# Designing a minibinder for a BLUF domain-containing protein

Target, a BLUF domain-containing protein from Pseudomonadota: MEQILYISTVSPSEMVNLNAILAVARRNNSANDITGLLMFNGKRFLQVLEGPSEAIDATFERIRRDPRHRGQVLLARKTIPQREFGDWSMGFRDGAHEDGGAVYETICAKVADANPNLRAELTAFARQI

Starting binder: PTEEDEKLLRIILLKVMKEQGVPRTKEKIEYFFNIVKQLYEEYNGNLEDIYEDMVDHVKIFGN

Predicted structure:
Amino acid sequence: MEQILYISTVSPSEMVNLNAILAVARRNNSANDITGLLMFNGKRFLQVLEGPSEAIDATFERIRRDPRHRGQVLLARKTIPQREFGDWSMGFRDGAHEDGGAVYETICAKVADANPNLRAELTAFARQI
Amino acid sequence: PTEEDEKLLRIILLKVMKEQGVPRTKEKIEYFFNIVKQLYEEYNGNLEDIYEDMVDHVKIFGN
């Protein structure tokens, strides 16, 4: 079971359609046995993906070619013993339209038992929402 | 990136970290420079785009 954490920037030349982005992500993840979390702060996406190594590789390559975001950076990749977001084909938190304090508290609670690197980066990103 | 590009990017990163009050420890420099190298590839060496994202990454993850 592989887990990746990556960050990207919404493309200025593309109109951001969060519903379209989520629909594609959820469809692809469900079809490829991938689970995860997507966070958006108005400018950047932070995404966790979990699944079989080949599915993760294929999905990340597809995301890198998507013109709706740019500046993709892989922050971490780990082999994990079991999924940490297994209930979600793609969870979502939109800091641009939610109360930032509530998002931060929700994320801290959600990742309290996650691996330390993932917890640190997700909470750092949520704090900037 | 070339060795000269990497030296320049490292100098810029150190200045950004100093400006934002982020400690320039070996661990943090290595963490952010890995990000900067990936941005270099994503933006085909365009320093303005790299710098913009670098500033935000240091702001978000520096503390």

All structures and outcomes here are model predictions, untested by experiment.

## 1. Positions 39, 42 and 59

Problem: Does changing binder Leu39 to His, Glu42 to Asp and Lys59 to Glu cost any binding?

Solution: Yes, predicted binding falls sharply, and the mutant cannot be placed reliably. In the starting baseline's second helix, Leu39 rests against target Gly71 and Val73, while Glu42 pairs with target Arg64 and hydrogen-bonds to the Gln72 backbone. Lys59 only grazes target Gln128. Disturbing the second helix may be the cause.

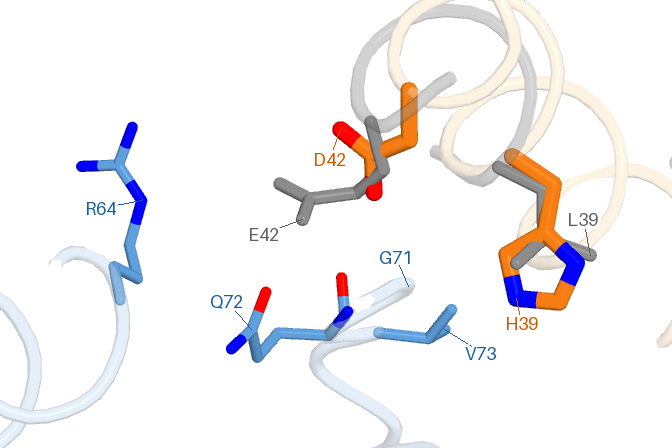
Binder Leu39 to His and Glu42 to Asp near target Arg64, Gly71, Gln72 and Val73, with old side chains gray, new ones orange and target residues blue. The close-ups each come from a single predicted structure, whose polar contacts are dashed; a bond that most other predictions lack is treated as absent in the text.

## 2. Positions 42 and 56

Problem: With binder Glu42 to Phe and Asp56 to Gln, how does affinity compare with the baseline?

Solution: It is predicted to fall short. Phe42 lies along target Arg70, Gly71 and Gln72 but loses the salt bridge and backbone hydrogen bond. In the third helix, Gln56 still touches target Arg44 but gives up salt bridges to it and Lys43. Removing two acids probably suits this basic surface poorly.

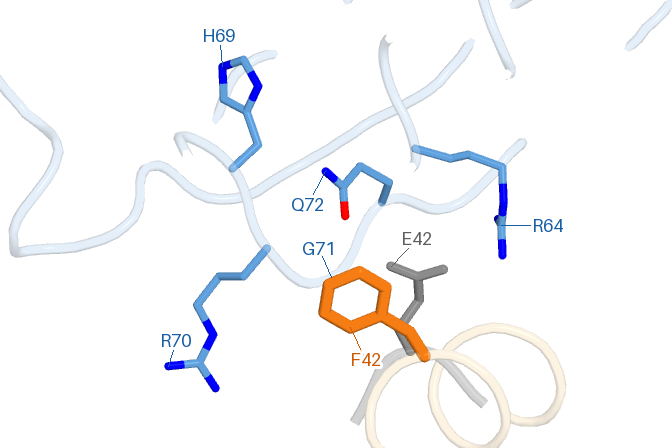
Binder Glu42 to Phe near target Arg64, Arg70, Gly71 and Gln72.

## 3. Positions 42, 49 and 53

Problem: After Glu42 to Asp, Asp49 to His and Asp53 to Ile, does the binder hold more or less avidly?

Solution: Far less avidly, the model suggests, with no dependable arrangement. The original acids pair with target Arg64, Arg70 and Arg44, respectively. Shortening one and replacing two plausibly disrupts that charge matching.

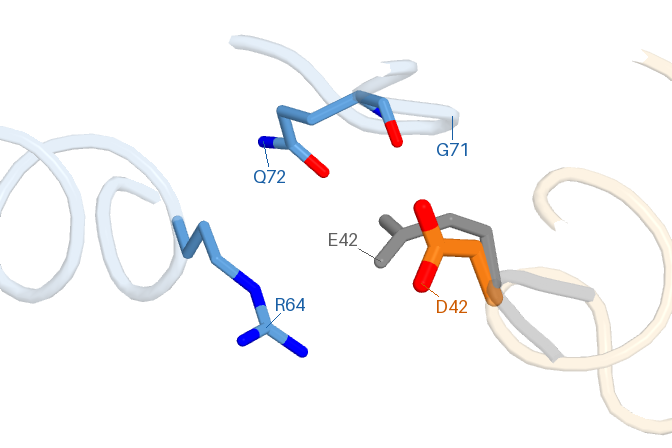
Binder Glu42 to Asp near target Arg64, Gly71 and Gln72.

## 4. Positions 10, 20 and 34

Problem: Any binding penalty from binder Arg10 to Glu, Gln20 to Asn and Asn34 to Arg?

Solution: Essentially none is predicted, and no bonus either, so the baseline stays. Positions 10 and 20, in the first helix, make no lasting target contact before or after. Position 34 loses only a glancing touch with target Leu74.

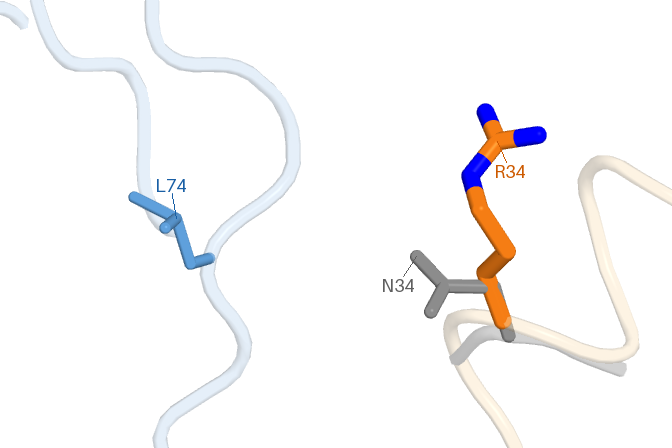
Binder Asn34 to Arg near target Leu74.

## 5. Positions 42 and 61

Problem: Does changing binder Glu42 to Val and Phe61 to Tyr cost any binding?

Solution: Yes, computed binding weakens. Val42 keeps only target Gly71, losing Arg64 and Gln72. Tyr61 retains target Leu75, Glu121 and Ala124 but loses Ile7; its hydroxyl may suit this largely nonpolar patch poorly. A new hydrogen bond from binder Tyr43 to the target Gly71 backbone apparently cannot compensate.

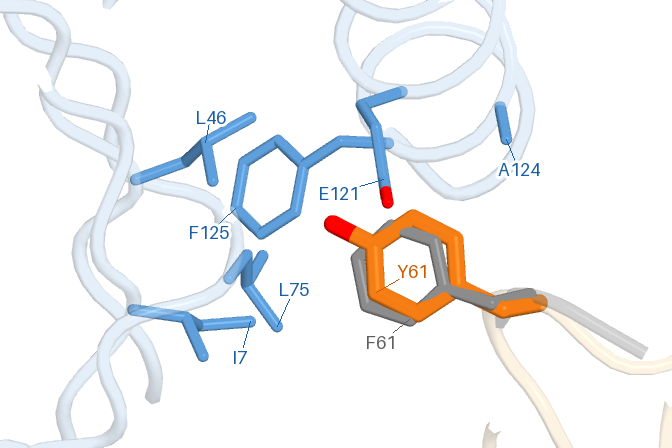
Binder Phe61 to Tyr near target Ile7, Leu75, Glu121 and Ala124.

## 6. Positions 35 and 57

Problem: How does a binder with Ile35 to Leu and His57 to Pro compare with the baseline?

Solution: Its expected affinity falls far short, and its placement is uncertain. Ile35 originally meets target Val73 and Leu75, and His57 meets target Ile7 and Val73. Proline lacks the backbone hydrogen a helix needs, making it the likelier culprit, though neither substitution is tested alone.

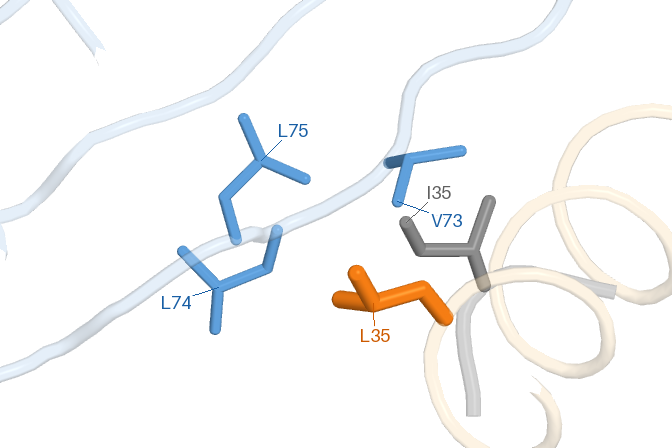
Binder Ile35 to Leu, overlaid on the earlier design's pose, near target Val73, Leu74 and Leu75.

## 7. Positions 57 and 61

Problem: After His57 to Pro and Phe61 to Leu, does the binder hold more or less avidly?

Solution: Much less avidly in the prediction, again without a trustworthy docking position. Proline may distort the third helix, while leucine offers less surface than the ring that spans target Ile7, Leu75, Glu121 and Ala124.

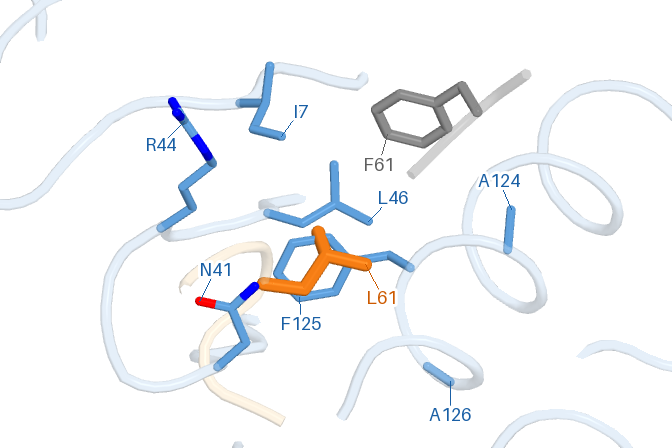
Binder Phe61 to Leu, overlaid on the earlier design's pose, near target Ile7, Ala124 and Phe125.

## 8. Positions 42 and 53

Problem: Any binding penalty from binder Glu42 to Asn and Asp53 to Tyr?

Solution: No clear penalty or bonus is computed, and the baseline stays. Both salt bridges disappear, as do contacts from binder Leu39 to target Gly71 and binder Phe61 to target Leu75. However, Asn42 keeps the hydrogen bond to the target Gln72 backbone. Tyr53 hydrogen-bonds to target Arg44 and the Gly71 backbone and reaches Val73, perhaps offsetting the losses.

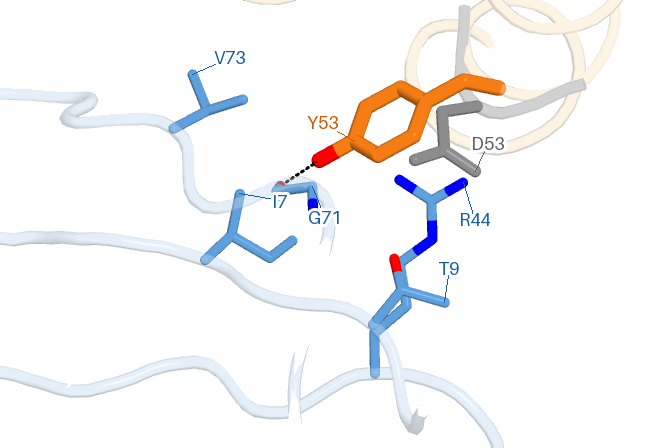
Binder Asp53 to Tyr near target Arg44, Gly71 and Val73.

## 9. Positions 49 and 59

Problem: Does changing binder Asp49 to Glu and Lys59 to Glu cost any binding?

Solution: No, predicted binding improves, and this mutant becomes the baseline. The contacts do not explain why: position 49 still pairs with target Arg70, and 59 still only brushes target Gln128. Longer reach at 49, or extra negative charge near a basic surface, might help.

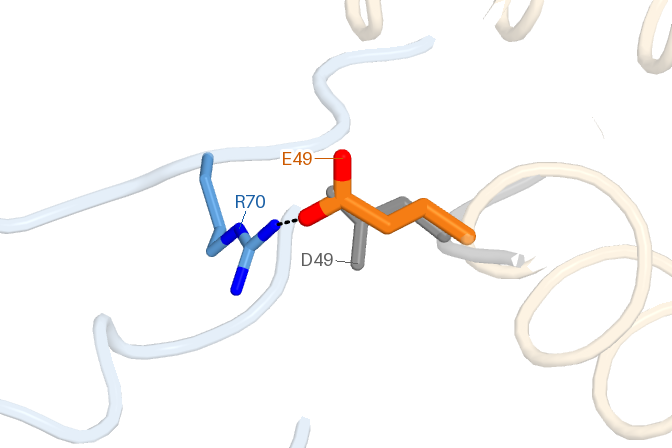
Binder Asp49 to Glu near target Arg70.

## 10. Positions 42 and 52

Problem: With binder Glu42 to Asp and Glu52 to Arg, how does affinity compare with the baseline?

Solution: Modelled affinity is far lower. Lost contacts do not account for it, since Asp42 still meets target Gly71 and Gln72 and hydrogen-bonds to both backbones. Position 52 only skims target Arg44 either way, but a positive charge there could be repelled. Still, all three Asp42 mutants fare badly.

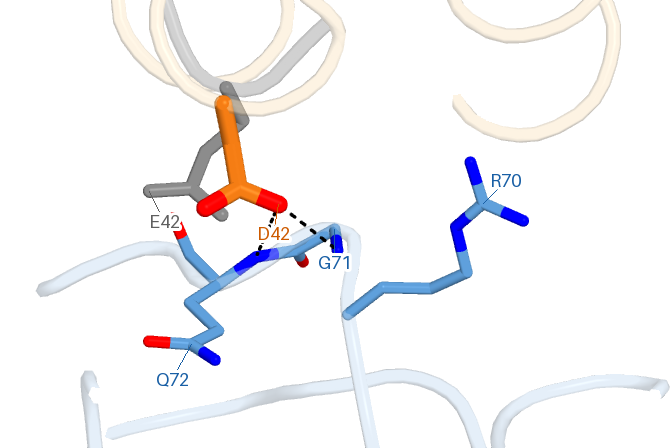
Binder Glu42 to Asp near target Arg70, Gly71 and Gln72.

## 11. Positions 38 and 52

Problem: After Gln38 to Arg and Glu52 to Asp, does the binder hold more or less avidly?

Solution: Far less avidly, by prediction, and no convincing complex emerges. Gln38 lies against target Val73 and Leu74 and hydrogen-bonds to the latter's backbone, a fit that the longer arginine may spoil. Shortening the acid near target Arg44 could also contribute.

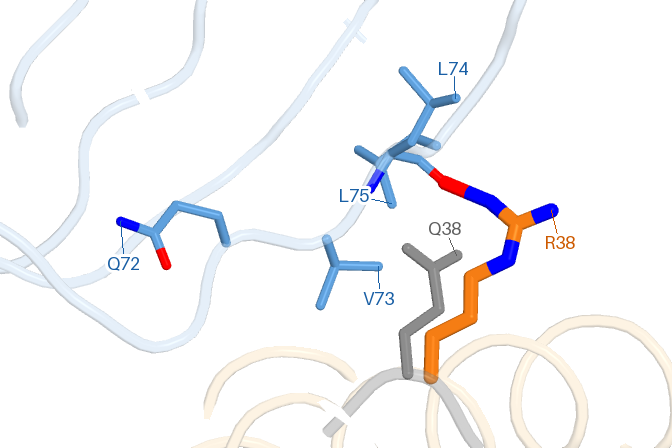
Binder Gln38 to Arg near target Val73 and Leu74.

## 12. Position 57

Problem: Any binding penalty from binder His57 to Tyr?

Solution: None; the model predicts a bonus, and Tyr57 joins the baseline. Histidine here touches only target Ile7. Tyrosine keeps that contact, lies against target Arg44 and hydrogen-bonds to it. Its longer, hydroxyl-tipped ring seems to serve both a nonpolar and a polar neighbor, outweighing binder Leu39's lost contact with target Gly71.

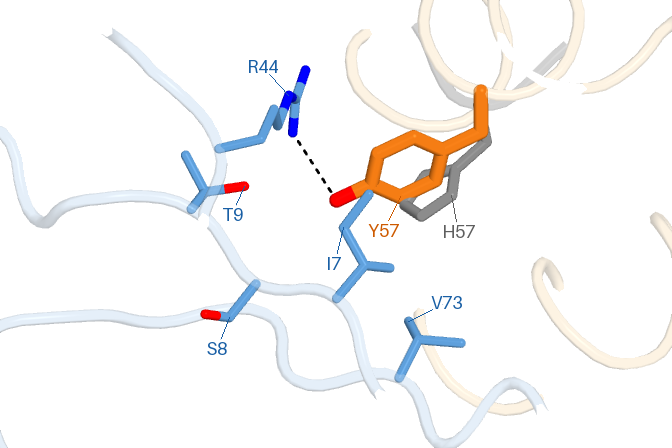
Binder His57 to Tyr near target Ile7 and Arg44.

## 13. Positions 6, 33 and 53

Problem: Does changing binder Glu6 to Lys, Phe33 to Leu and Asp53 to Asn cost any binding?

Solution: No, computed binding strengthens, and all three substitutions enter the baseline. Positions 6 and 33 stay clear of the target. Asn53 trades a salt bridge with target Arg44 for a hydrogen bond, and binder Phe61 loses target Ala124. These contacts leave the gain unexplained.

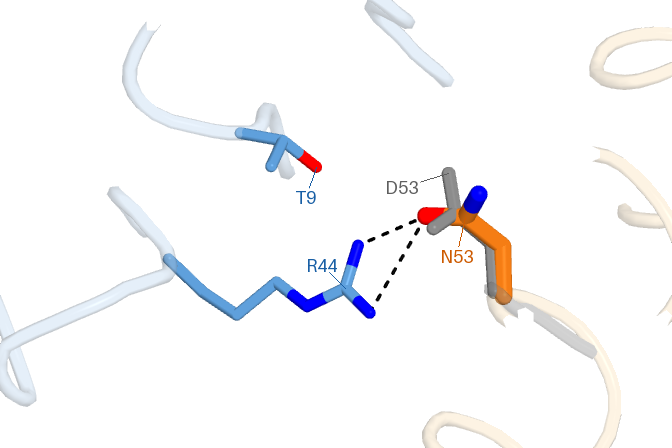
Binder Asp53 to Asn near target Thr9 and Arg44.

## 14. Position 57

Problem: With binder Tyr57 to His, how does affinity compare with the baseline?

Solution: It is predicted to fall far short. Histidine keeps target Ile7 but loses both the packing and the hydrogen bond with Arg44. A salt bridge that this baseline makes between binder Glu52 and target Lys43 also disappears. The reversal supports tyrosine's value here.

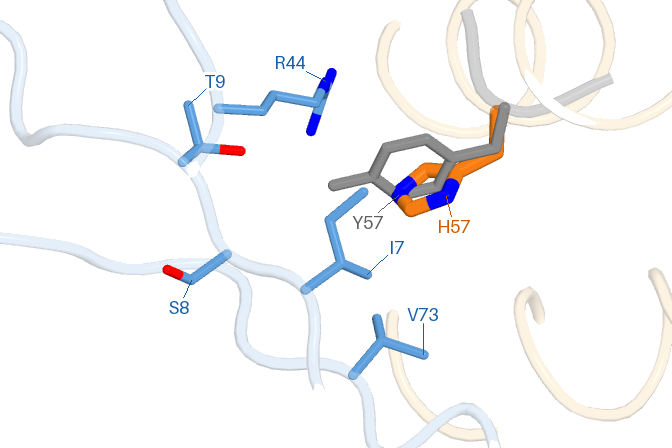
Binder Tyr57 to His near target Ile7 and Arg44.

## 15. Position 61

Problem: After Phe61 to Val, does the binder hold more or less avidly?

Solution: Much less avidly, according to the model. Valine appears too short, keeping none of the ring's contacts with target Ile7, Leu75 and Glu121. Target Lys43 switches from binder Glu52 to Asp56, and binder Tyr57 gains target Val73, but these shifts evidently cannot replace the ring.

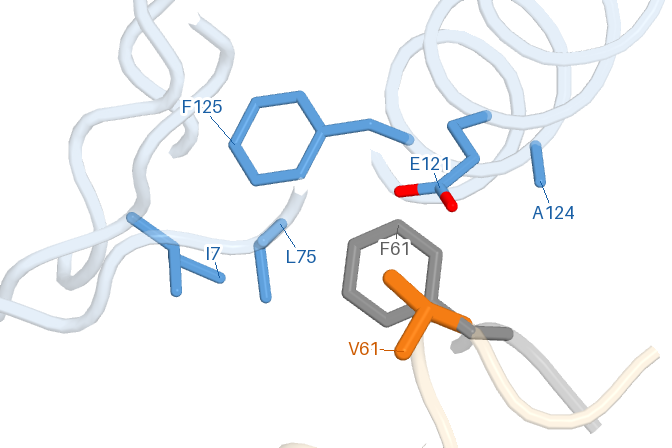
Binder Phe61 to Val near target Ile7, Leu75 and Glu121.

## 16. Positions 39, 57 and 60

Problem: Any binding penalty from binder Leu39 to Glu, Tyr57 to Trp and Ile60 to Met?

Solution: Yes, a large predicted penalty. Charged Glu39 scarcely reaches nonpolar target Val73. Trp57 touches target Ile7 and Arg44 but lacks the hydrogen bond, while Met60 preserves contact with target Phe125 and Gln128. Binder Glu42 also loses target Gln72, and target Lys43 again switches partners. No single cause can be isolated.

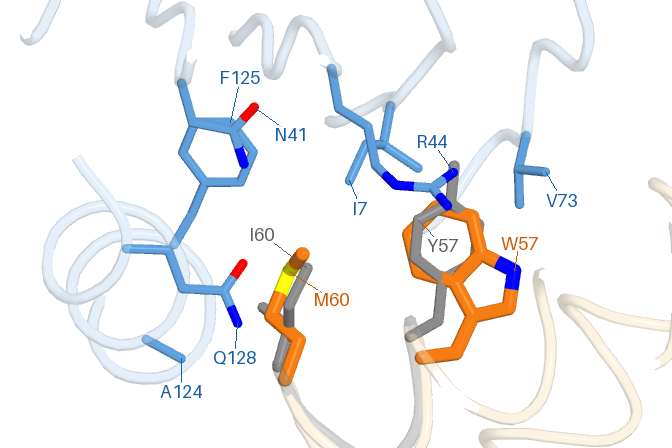
Binder Tyr57 to Trp and Ile60 to Met near target Ile7, Arg44, Phe125 and Gln128.

## 17. Positions 35, 39 and 49

Problem: Does changing binder Ile35 to Gln, Leu39 to Gly and Glu49 to Ile cost any binding?

Solution: Yes, expected binding drops steeply. Gln35 still meets target Val73 and Leu75 but brings a polar group to nonpolar partners. Gly39 nearly loses target Val73 and may loosen the helix. Ile49 forfeits the salt bridge to target Arg70, and binder Glu42 loses target Gln72.

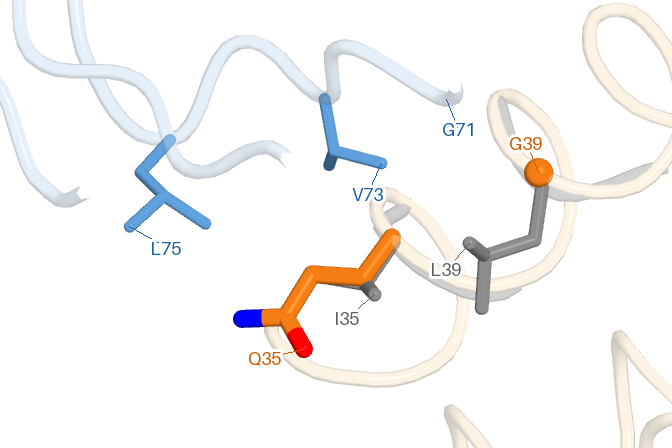
Binder Ile35 to Gln and Leu39 to Gly near target Gly71, Val73 and Leu75.

## What this target wants

The best design is mutant 13, predicted to bind far better than the start. It carries Glu6 to Lys, Phe33 to Leu, Asp49 to Glu, Asp53 to Asn, His57 to Tyr and Lys59 to Glu.

Final binder: PTEEDKKLLRIILLKVMKEQGVPRTKEKIEYFLNIVKQLYEEYNGNLEEIYENMVDYVEIFGN

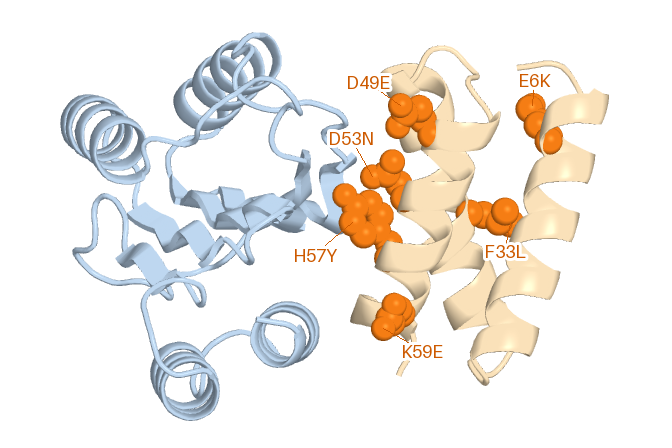
The final complex, with the target pale blue, the binder pale orange and side chains that differ from the start as orange spheres.

The binder's second and third helices carry the interface. The clearest predicted preferences, from single substitutions, are Tyr57 against target Ile7 and Arg44, and Phe61 against target Ile7, Leu75 and Glu121.

On less direct evidence, the predictions favor nonpolar binder residues at 35 and 39, over target Val73 and Leu75, and hydrogen bonds from Gln38 and Glu42 to the target backbone. They favor binder acids at 42, 49, 52 and 56, facing target Arg64, Arg70, Lys43 and Arg44, respectively, although position 53 can be a neutral hydrogen-bonding residue. Binder Tyr31, Tyr43 and Ile60 complete the interface, but their requirements remain open.

The predictions argue against a small side chain at binder position 61 and, from combined substitutions only, against Pro57, Asp42, nonpolar residues at 42, polar residues or glycine at 39, and arginine at 38 or 52.